# Fitting a helical minibinder to dephospho-CoA kinase

The surface covered by this binder was a broad stretch of helices and loops, where hydrophobic patches lay among arginines and acidic side chains. It belonged to dephospho-CoA kinase from Zetaproteobacteria, and the binder, 68 residues long, met it with two helices joined by a loop.

Target sequence: MNAPLRIGLTGGIGSGKSAVASMFEQQAVPVLDLDKKGHEIVSPGSSGLIKLVEVFGDSFLNSDDSLNRAALATHCFSDADETAKLNAIMHPMIWQAEEQWLQSQQAPYVVIEASVLLESGGAGRMDAVIAVLANEERRLKRVLARGDRDEKSFRAIVARQCSDDLRRSKATYLIENNGSLQELQEQVNTIHRQIIERISPISVE

Starting binder: MKSRIEQLEEELAKLEEVLQAYEEFAGAAEVKDPDQTEEELEEFLDRHSRAFRRSEEVKRELEELRRQ

Computed backbone of the complex, before any changes:
């Protein structure tokens, strides 16, 4: 039995990436959310957080003993030795979790959802990449409706994430999320069929 | 004295370390940590954005030099 293809799923804040991921799950496609996995690995009580505190001390903990991820990362980014220490702890845990999850899957392909897949270089480990695109006005409306971030934070994130032009140039498949939920579902269905046909020997004949 | 290609390869390796660390913590932009400040978010995003842009520049220059 061949290992499943790894299909990266990415998109900017407010693009609707998670809705697309859910639509793939409805097609019985396994989905791994790397952003959530990374957070779980350093959650309070985890072996990851214990190791980080042993190396970096507790000054990067929030009032509730959770990790201030942005503060620790920013500290490390200013110093190559600190970055190397951080990666020596984090990379094996995330990579092992991803590989263990993949080994448990018996599907022809899986979706690996990651918000900065292109910006991080993570696309290189994927067999294909789906990028979810939406105009900035719609993205802002979705973010505000969810209450996750205010407009100022949204604009700060958008200014620093990769552009939709870059996503268009690097992705294998594009999903445009500017219309109805039905139109979104049809694009997911089309891409699902295209991926299945790519894998099936009968389709190649 | 290191060649230009060797200097750029060394720089790219360091940039890739930063990009890898950012990928590991990418969720900090999506899910707010309890005590996260606006300034912390912006610095985190700025560091990544600069590293990514520079890595793309370095890759382009390496490609051009290797063609020569």
């Amino acid at each position: 039995m061949n290992a499943p293809l790894r299909i990266g799923l990415t998109g900017g804040i407010g693009s609707g990436k998670s809705a697309v991921a859910s639509m793939f799950e409805q097609q019985a496609v396994p989905v791994l959310d790397l952003d959530k996995k990374g957070h779980e690995i350093v959650s309070p009580g985890s072996s990851g957080l214990i190791k980080l505190v042993e190396v970096f001390g507790d000054s990067f903990l929030n009032s509730d003993d959770s990790l201030n991820r942005a503060a620790l990362a920013t500290h490390c980014f200013s110093d190559a030795d600190e970055t190397a220490k951080l990666n020596a702890i984090m990379h094996p845990m995330i990579w092992q979790a991803e590989e263990q999850w993949l080994q448990s899957q018996q599907a022809p392909y899986v979706v690996i959802e990651a918000s900065v897949l292109l910006e991080s270089g993570g696309a290189g480990r994927m067999d294909a990449v789906i990028a979810v695109l939406a105009n900035e006005e719609r993205r802002l409306k979705r973010v505000l409706a969810r209450g996750d971030r205010d407009e100022k934070s949204f604009r700060a994130i958008v200014a620093r994430q990769c552009s939709d032009d870059l996503r268009r140039s690097k992705a294998t498949y594009l999903i445009e999320n500017n219309g109805s939920l039905q139109e979104l579902q049809e694009q997911v269905n089309t891409i699902h069929r295209q991926i299945i046909e790519r894998i099936s020997p009968i389709s190649v004949e | 004295m290191k060649s230009r290609i060797e200097q750029l390869e060394e720089e790219l390796a360091k940039l890739e370390e930063v990009l890898q660390a950012y990928e590991e913590f990418a969720g900090a932009a999506e899910v707010k940590d309890p005590d996260q400040t606006e300034e912390e978010l912006e610095e985190f995003l700025d560091r990544h954005s600069r590293a990514f842009r520079r890595s793309e520049e370095v890759k382009r220059e390496l490609e051009e030099l290797r063609r020569q």

Nobody measured binding here; every structure and outcome was a computed prediction. Each mutant was made from the best design so far, which we will call the working design, and compared with it.

## p.Ala21Leu, p.Asp35Ser and p.Glu56Lys

The mutant combining p.Ala21Leu, p.Asp35Ser and p.Glu56Lys scored below the starting design. In the binder's first helix, Ala21 had rested against target Phe77. In its loop, Asp35 had hydrogen-bonded to target Ser63, and in its second helix, Glu56 had paired with target Lys170. Reversing that last charge may have caused repulsion, but the mutant could not be placed reliably, and no single mutation could be blamed.

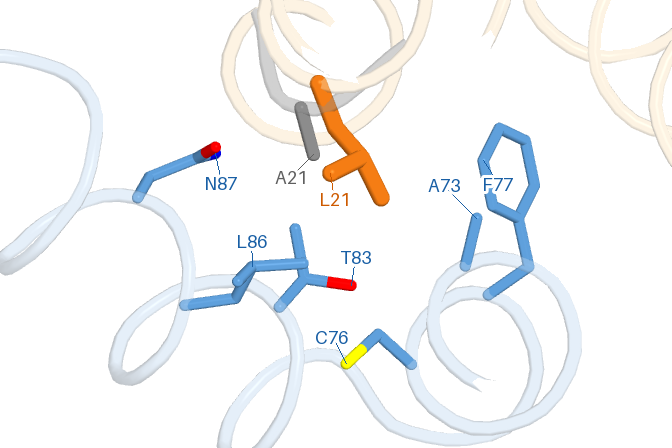
The p.Ala21Leu site near target Phe77 and Leu86, with the old side chain gray, the new one orange and target residues blue. The close-ups each come from a single predicted structure, whose polar contacts are dashed; only those that persist from model to model count as bonds in the text.

## p.Phe25His

On its own, p.Phe25His was predicted to impair binding. Binder Phe25, in the first helix, had nestled among target Leu67, Leu72, Ala73, Leu86 and Met90. The mutant gave no trustworthy arrangement to inspect, but a smaller, more polar ring probably suited this greasy pocket poorly.

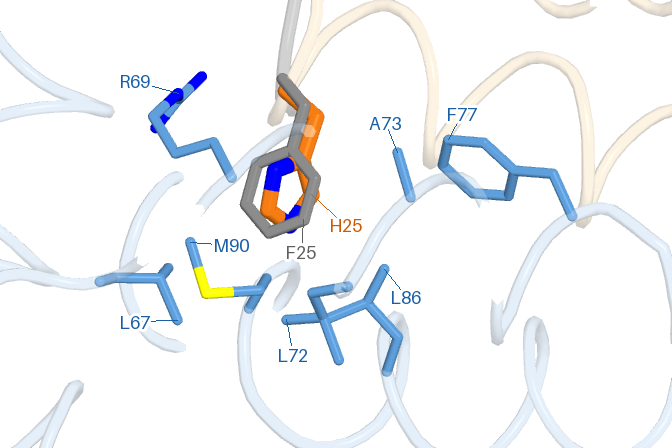
The p.Phe25His site among target Leu67, Leu72, Leu86 and Met90.

## p.Phe52Asp

The mutation p.Phe52Asp was predicted to be severely damaging. From the second helix, binder Phe52 had lain against target Glu119 and Leu166. Aspartate would remove that packing and bring one negative charge toward another. This remained an inference, since the mutant's position on the target was uncertain.

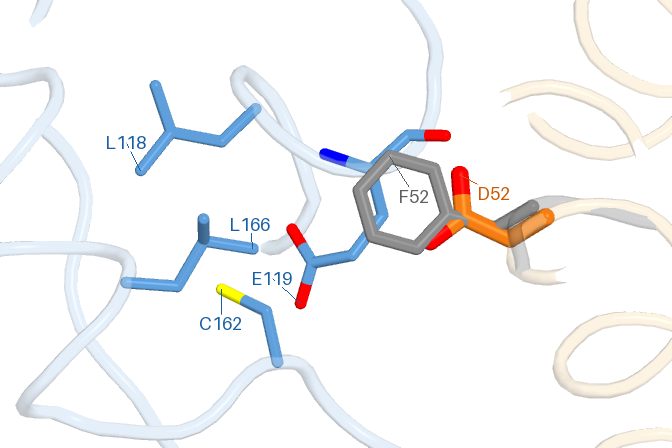
The p.Phe52Asp mutant laid onto the earlier design's pose, beside target Glu119 and Leu166.

## p.Glu38Met

With p.Glu38Met, the binder scored below the working design. Its Glu38, early in the second helix, had touched target Lys152. Losing an acid near that lysine may have mattered, although no dependable model of the new complex emerged.

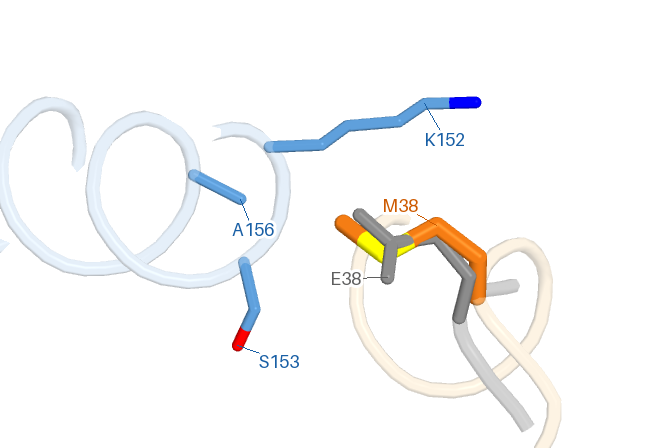
The p.Glu38Met site with target Lys152, Ser153 and Ala156.

## p.Ala21Ile

The mutation p.Ala21Ile was predicted to improve binding and entered the working design. Where the binder's alanine had met target Phe77 and Asn87, isoleucine reached Ala73, Thr83 and Leu86. Fuller hydrophobic packing plausibly outweighed the loss of a hydrogen bond from binder Glu23 to target Ser120. Recall that leucine here had belonged to a lower-scoring mutant: either its different shape or its companion mutations could have been responsible.

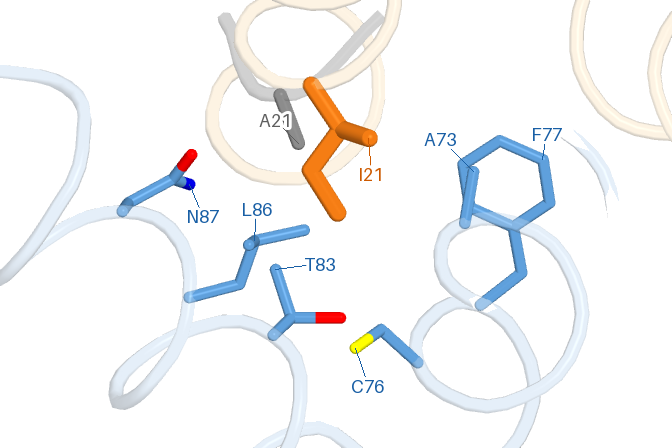
The p.Ala21Ile site with target Ala73, Thr83 and Leu86.

## p.Glu42Asp

Shortening an acid through p.Glu42Asp was predicted to be damaging. Binder Glu42, in the second helix, had only grazed target Ala156 and Arg160. Aspartate formed a salt bridge to that arginine, while binder Asp46 stopped packing against it. These contacts did not clearly explain the decline, and a new salt bridge was evidently no guarantee of progress.

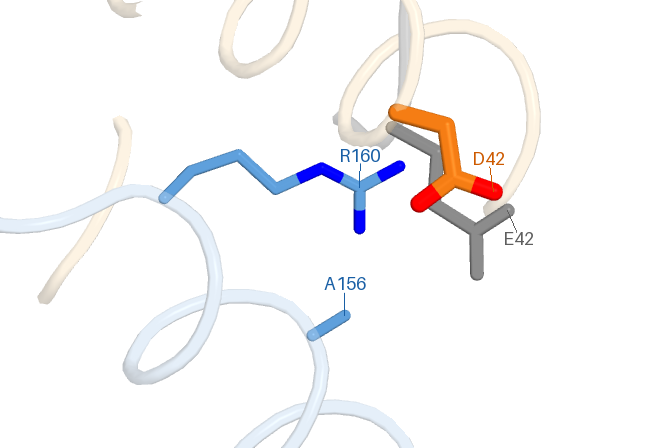
The p.Glu42Asp site beside target Ala156 and Arg160.

## p.Glu24Tyr

The p.Glu24Tyr mutant scored above the working design and replaced it. In the first helix, binder Glu24 had leaned on target Met90 and Ile94, oily company for a charged residue. Tyrosine kept both, extended to target Asn87, His91 and Trp95, and hydrogen-bonded to Asn87 and the His91 backbone. A broad ring with a polar tip seemed to match this mixed surface better.

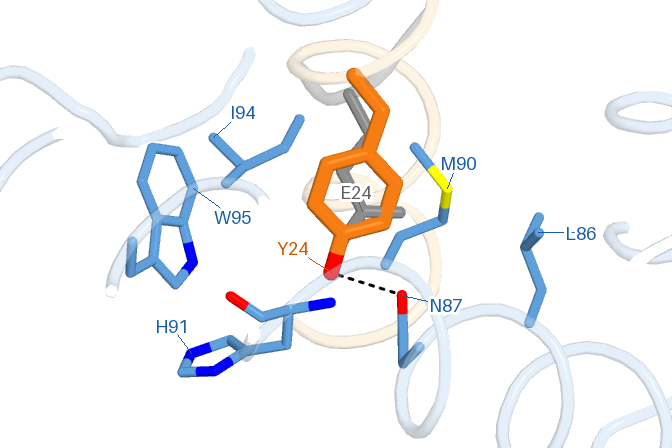
The p.Glu24Tyr site with target Asn87, Met90, His91, Ile94 and Trp95.

## p.Glu40Thr, p.Asp46Gln and p.Arg47Tyr

Together, p.Glu40Thr, p.Asp46Gln and p.Arg47Tyr, all in the second helix, were predicted to impair binding. Binder position 40 traded a hydrogen bond to target Asn68 for packing against Ala70 and Ala71. Binder position 46 lost its salt bridge to target Arg160, while position 47 stayed against target Phe77. Either lost polar contact might have contributed, but this mutant could not separate the effects.

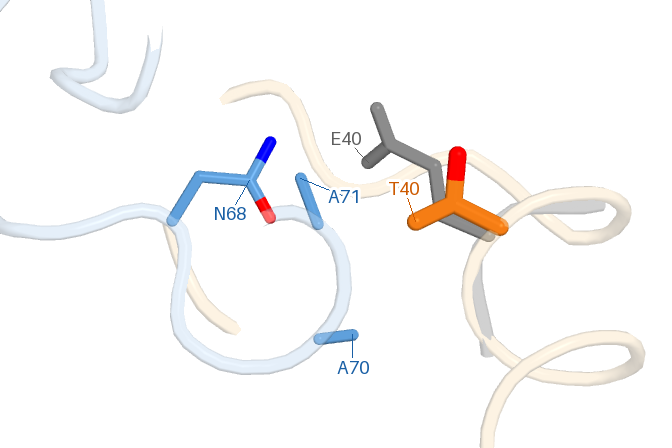
The p.Glu40Thr site with target Asn68, Ala70 and Ala71.

## p.Asp46Gln

Taken alone, p.Asp46Gln scored about level with the working design and was not kept. Its salt bridge to target Arg160 disappeared again, but binder Glu42 picked one up, perhaps compensating. The preceding decline therefore probably involved binder position 40 or 47, or the combination.

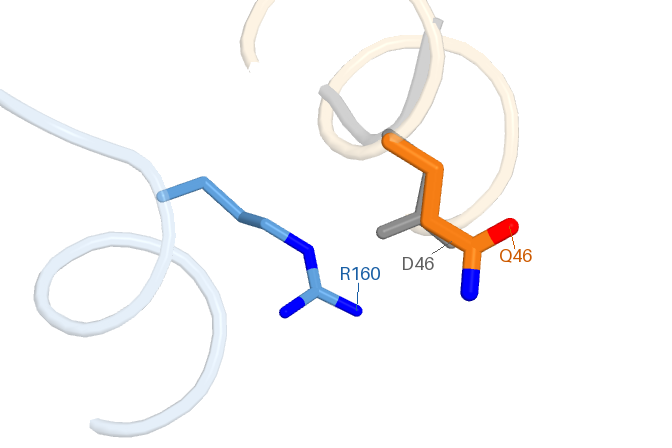
The p.Asp46Gln site beside target Arg160.

## p.Tyr22Phe, p.Lys32Pro and p.His48Phe

The set p.Tyr22Phe, p.Lys32Pro and p.His48Phe was predicted to be tolerated, leaving the working design unchanged. Binder positions 22 and 48, one on each helix, both lost touch with target Glu119, although the former still met target Val116. In the binder's loop, proline lay against target Arg149 as lysine had. Those Glu119 contacts appeared dispensable in this setting.

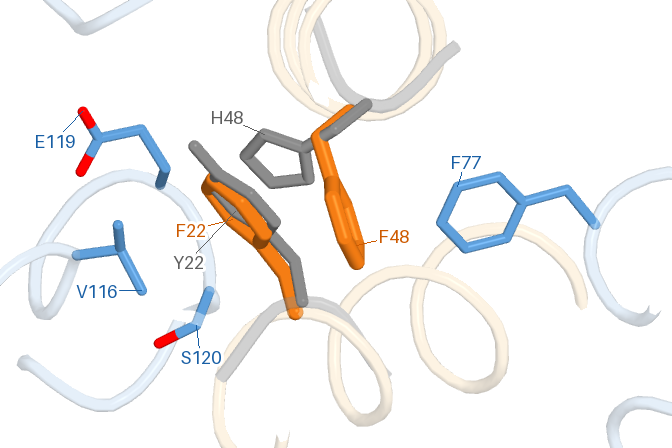
The p.His48Phe and p.Tyr22Phe sites with target Phe77, Val116 and Glu119.

## p.Ala29Ile, p.His48Met and p.Arg50Glu

Combining p.Ala29Ile, p.His48Met and p.Arg50Glu was predicted to be advantageous, and all three were carried forward. Near the end of the first helix, binder Ile29 retained a backbone hydrogen bond to target Arg149 and added packing against Ile157. Binder Met48 touched target Glu119, as histidine had, and also reached Val116. Binder position 50 made no consistent target contact in either form. Added hydrophobic contact was a reasonable explanation, though no mutation was tested alone.

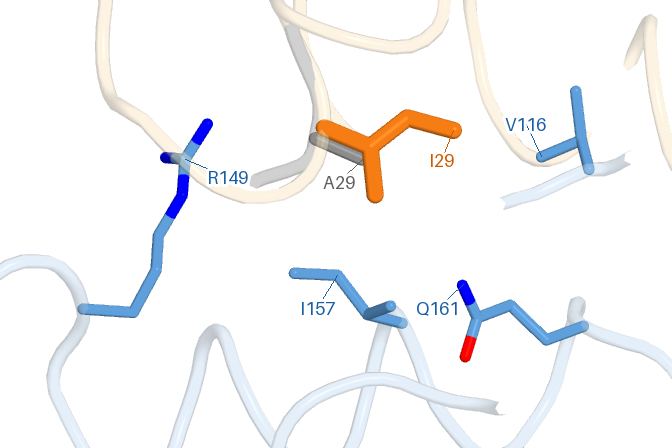
The p.Ala29Ile site with target Val116, Arg149 and Ile157.

## p.Ala28Lys

The p.Ala28Lys mutant scored below the working design. Late in the first helix, binder Ala28 had sat against target Arg69, with a backbone hydrogen bond to Arg149. Lysine gave up both and touched the target's Asp35 instead. A long, positive side chain may have been awkward to house near two arginines.

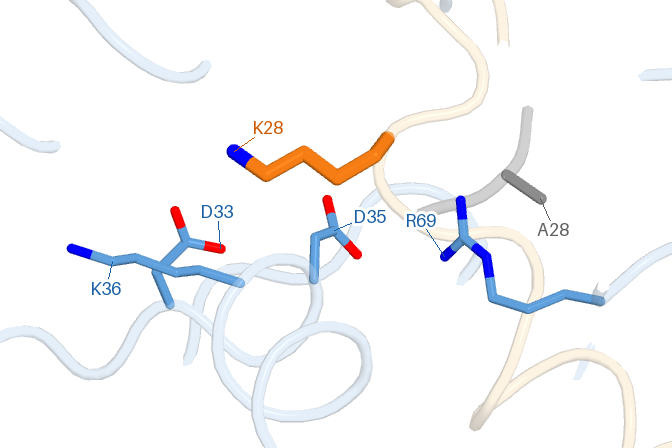
The p.Ala28Lys site near target Asp35 and Arg69, with the old binder laid onto the new pose.

## p.Tyr22Thr and p.Gly27Tyr

The first-helix pair p.Tyr22Thr and p.Gly27Tyr was predicted to leave binding about the same, and was set aside. Binder Thr22 preserved the contact with target Phe77. Binder Tyr27 spread over target Asp35, Lys36 and His39, where glycine had made little contact. Meanwhile, binder Ala26 parted from target Val116, so gains and losses may have cancelled.

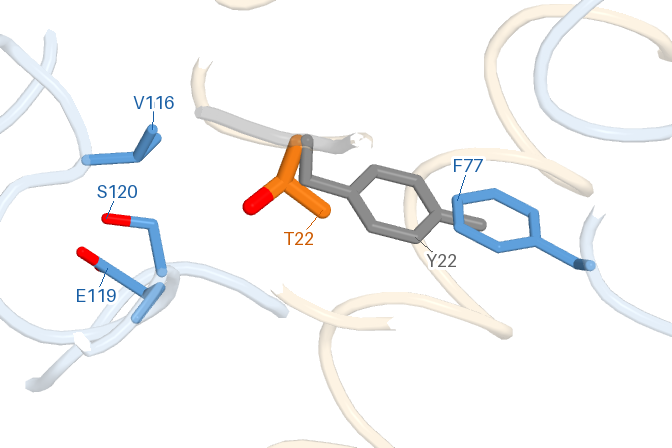
The p.Tyr22Thr site with target Phe77 and Val116.

## p.Asp33Glu, p.Gln36Val and p.Asp46Gln

A mutant carrying p.Asp33Glu, p.Gln36Val and p.Asp46Gln scored on a par with the working design, which stayed in place. In the binder's loop, Glu33 preserved the salt bridge to target Arg69, while Val36 lost glutamine's hydrogen bond to target Arg149. Binder Gln46 met target Arg160 through a hydrogen bond in place of a salt bridge. These polar contacts seemed to allow some latitude.

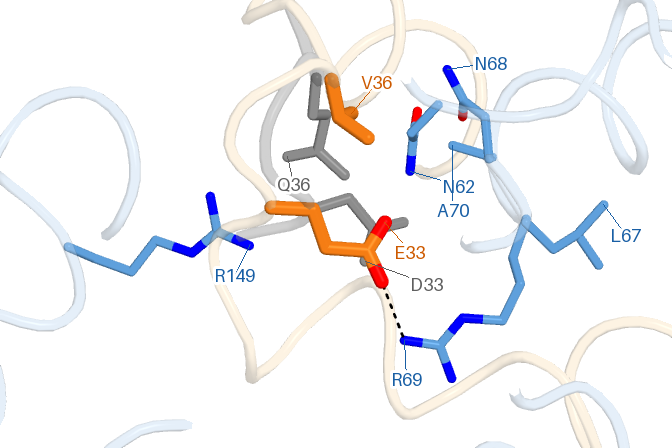
The p.Asp33Glu and p.Gln36Val sites with target Asn68, Arg69, Ala70 and Arg149.

## p.Glu17Arg and p.Gln20Leu

Jointly, p.Glu17Arg and p.Gln20Leu were predicted to improve binding, and both joined the working design. In the first helix, binder position 17 switched its backbone hydrogen bond from target Asn87 to His91 and also lay against that histidine. Binder Leu20 settled onto target His91 and Ile94, where glutamine had only skimmed the surface. Nearby, binder Ile21 exchanged target Ala73 and Thr83 for Phe77, Asn87 and Met90. The whole segment may have seated better, but neither mutation could claim the credit alone.

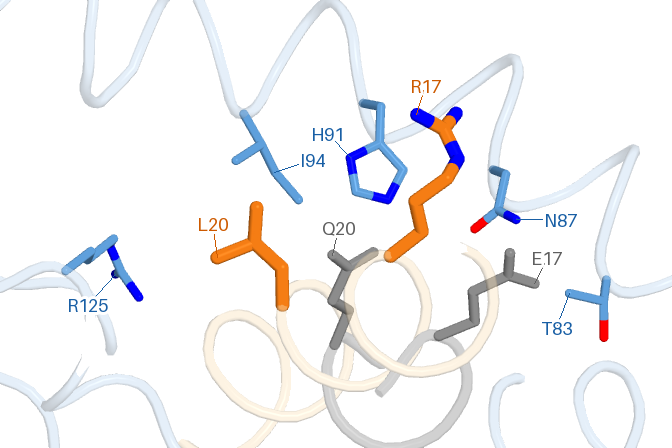
The p.Glu17Arg and p.Gln20Leu sites with target Asn87, His91 and Ile94.

## p.Glu30Gly

Removing a side chain through p.Glu30Gly was predicted to be tolerated, but was not retained. At the end of the first helix, binder Glu30 had touched target Ile13 and formed a salt bridge with Arg146. Glycine made only faint contact. New backbone hydrogen bonds, from binder Gly27 to target Asp35 and from binder Pro34 to target Asn62, may have offset the loss.

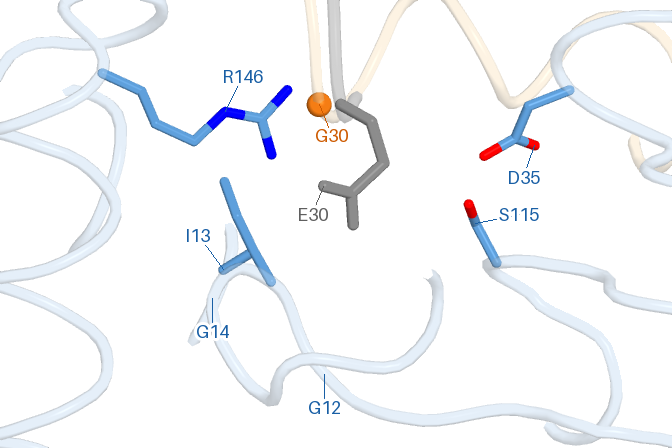
The p.Glu30Gly site with target Ile13 and Arg146.

## p.Phe52Gln

The p.Phe52Gln mutant scored much like the working design and did not replace it. Binder Phe52 had by now covered target Glu119, Ser120 and Gly121, whereas glutamine met only Ser120. Compare this with the severe effect of aspartate in the starting design. The ring was apparently not essential, which pointed to aspartate's charge or shorter reach as the problem, although the two backgrounds differed.

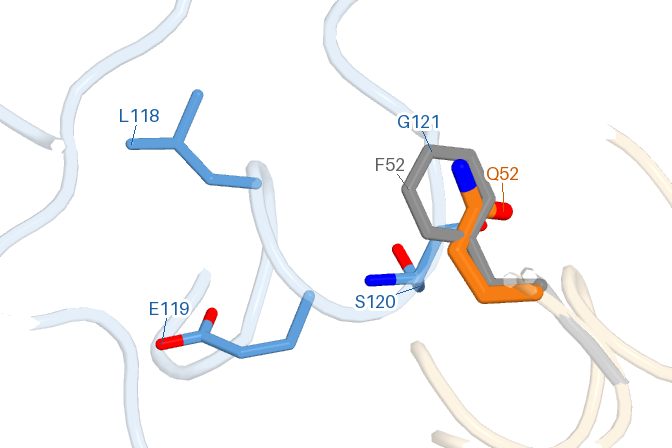
The p.Phe52Gln site with target Glu119, Ser120 and Gly121.

## The resulting design and what the predictions favored

The best design overall scored far above the start and had a confidently predicted interface. It carried p.Glu17Arg, p.Gln20Leu, p.Ala21Ile, p.Glu24Tyr, p.Ala29Ile, p.His48Met and p.Arg50Glu.

Final binder: MKSRIEQLEEELAKLERVLLIYEYFAGAIEVKDPDQTEEELEEFLDRMSEAFRRSEEVKRELEELRRQ

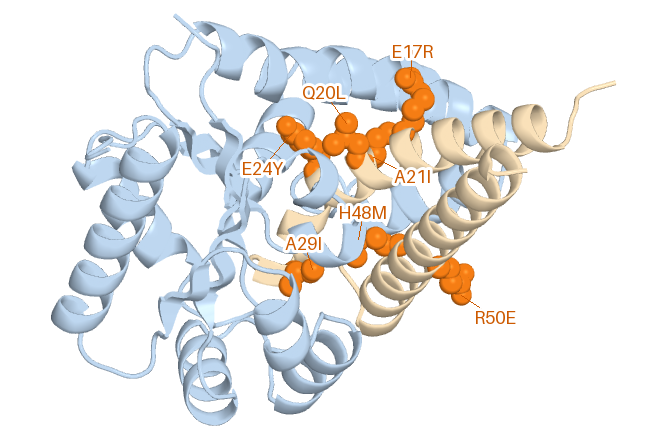
The whole final complex, with the target pale blue, the binder pale orange and side chains that differ from the start as orange spheres.

So what did this target want? Above all, the predictions favored a hydrophobic face on the binder's first helix, with isoleucine at 21, tyrosine at 24 and phenylalanine at 25 covering the region around target Leu86, Met90 and Ile94. Each had support from a single mutation. Binder Tyr24 ended up hydrogen-bonded to target Glu98, so its exact polar partner was less certain than its packing against Ile94. Arginine at binder position 17, leucine at 20, isoleucine at 29 and methionine at 48 were favored only as members of groups.

Around that core, the models placed binder acids at 30, 33, 42 and 46 against target arginines, although the salt bridges from 30 and 46 were individually expendable. The predictions favored keeping a small residue at binder position 28, glutamates at 38 and 42, and an uncharged residue at 52. They argued against histidine in the pocket at 25, lysine at 28, methionine at 38, a shortened acid at 42 and, most strongly, aspartate at 52 beside target Glu119.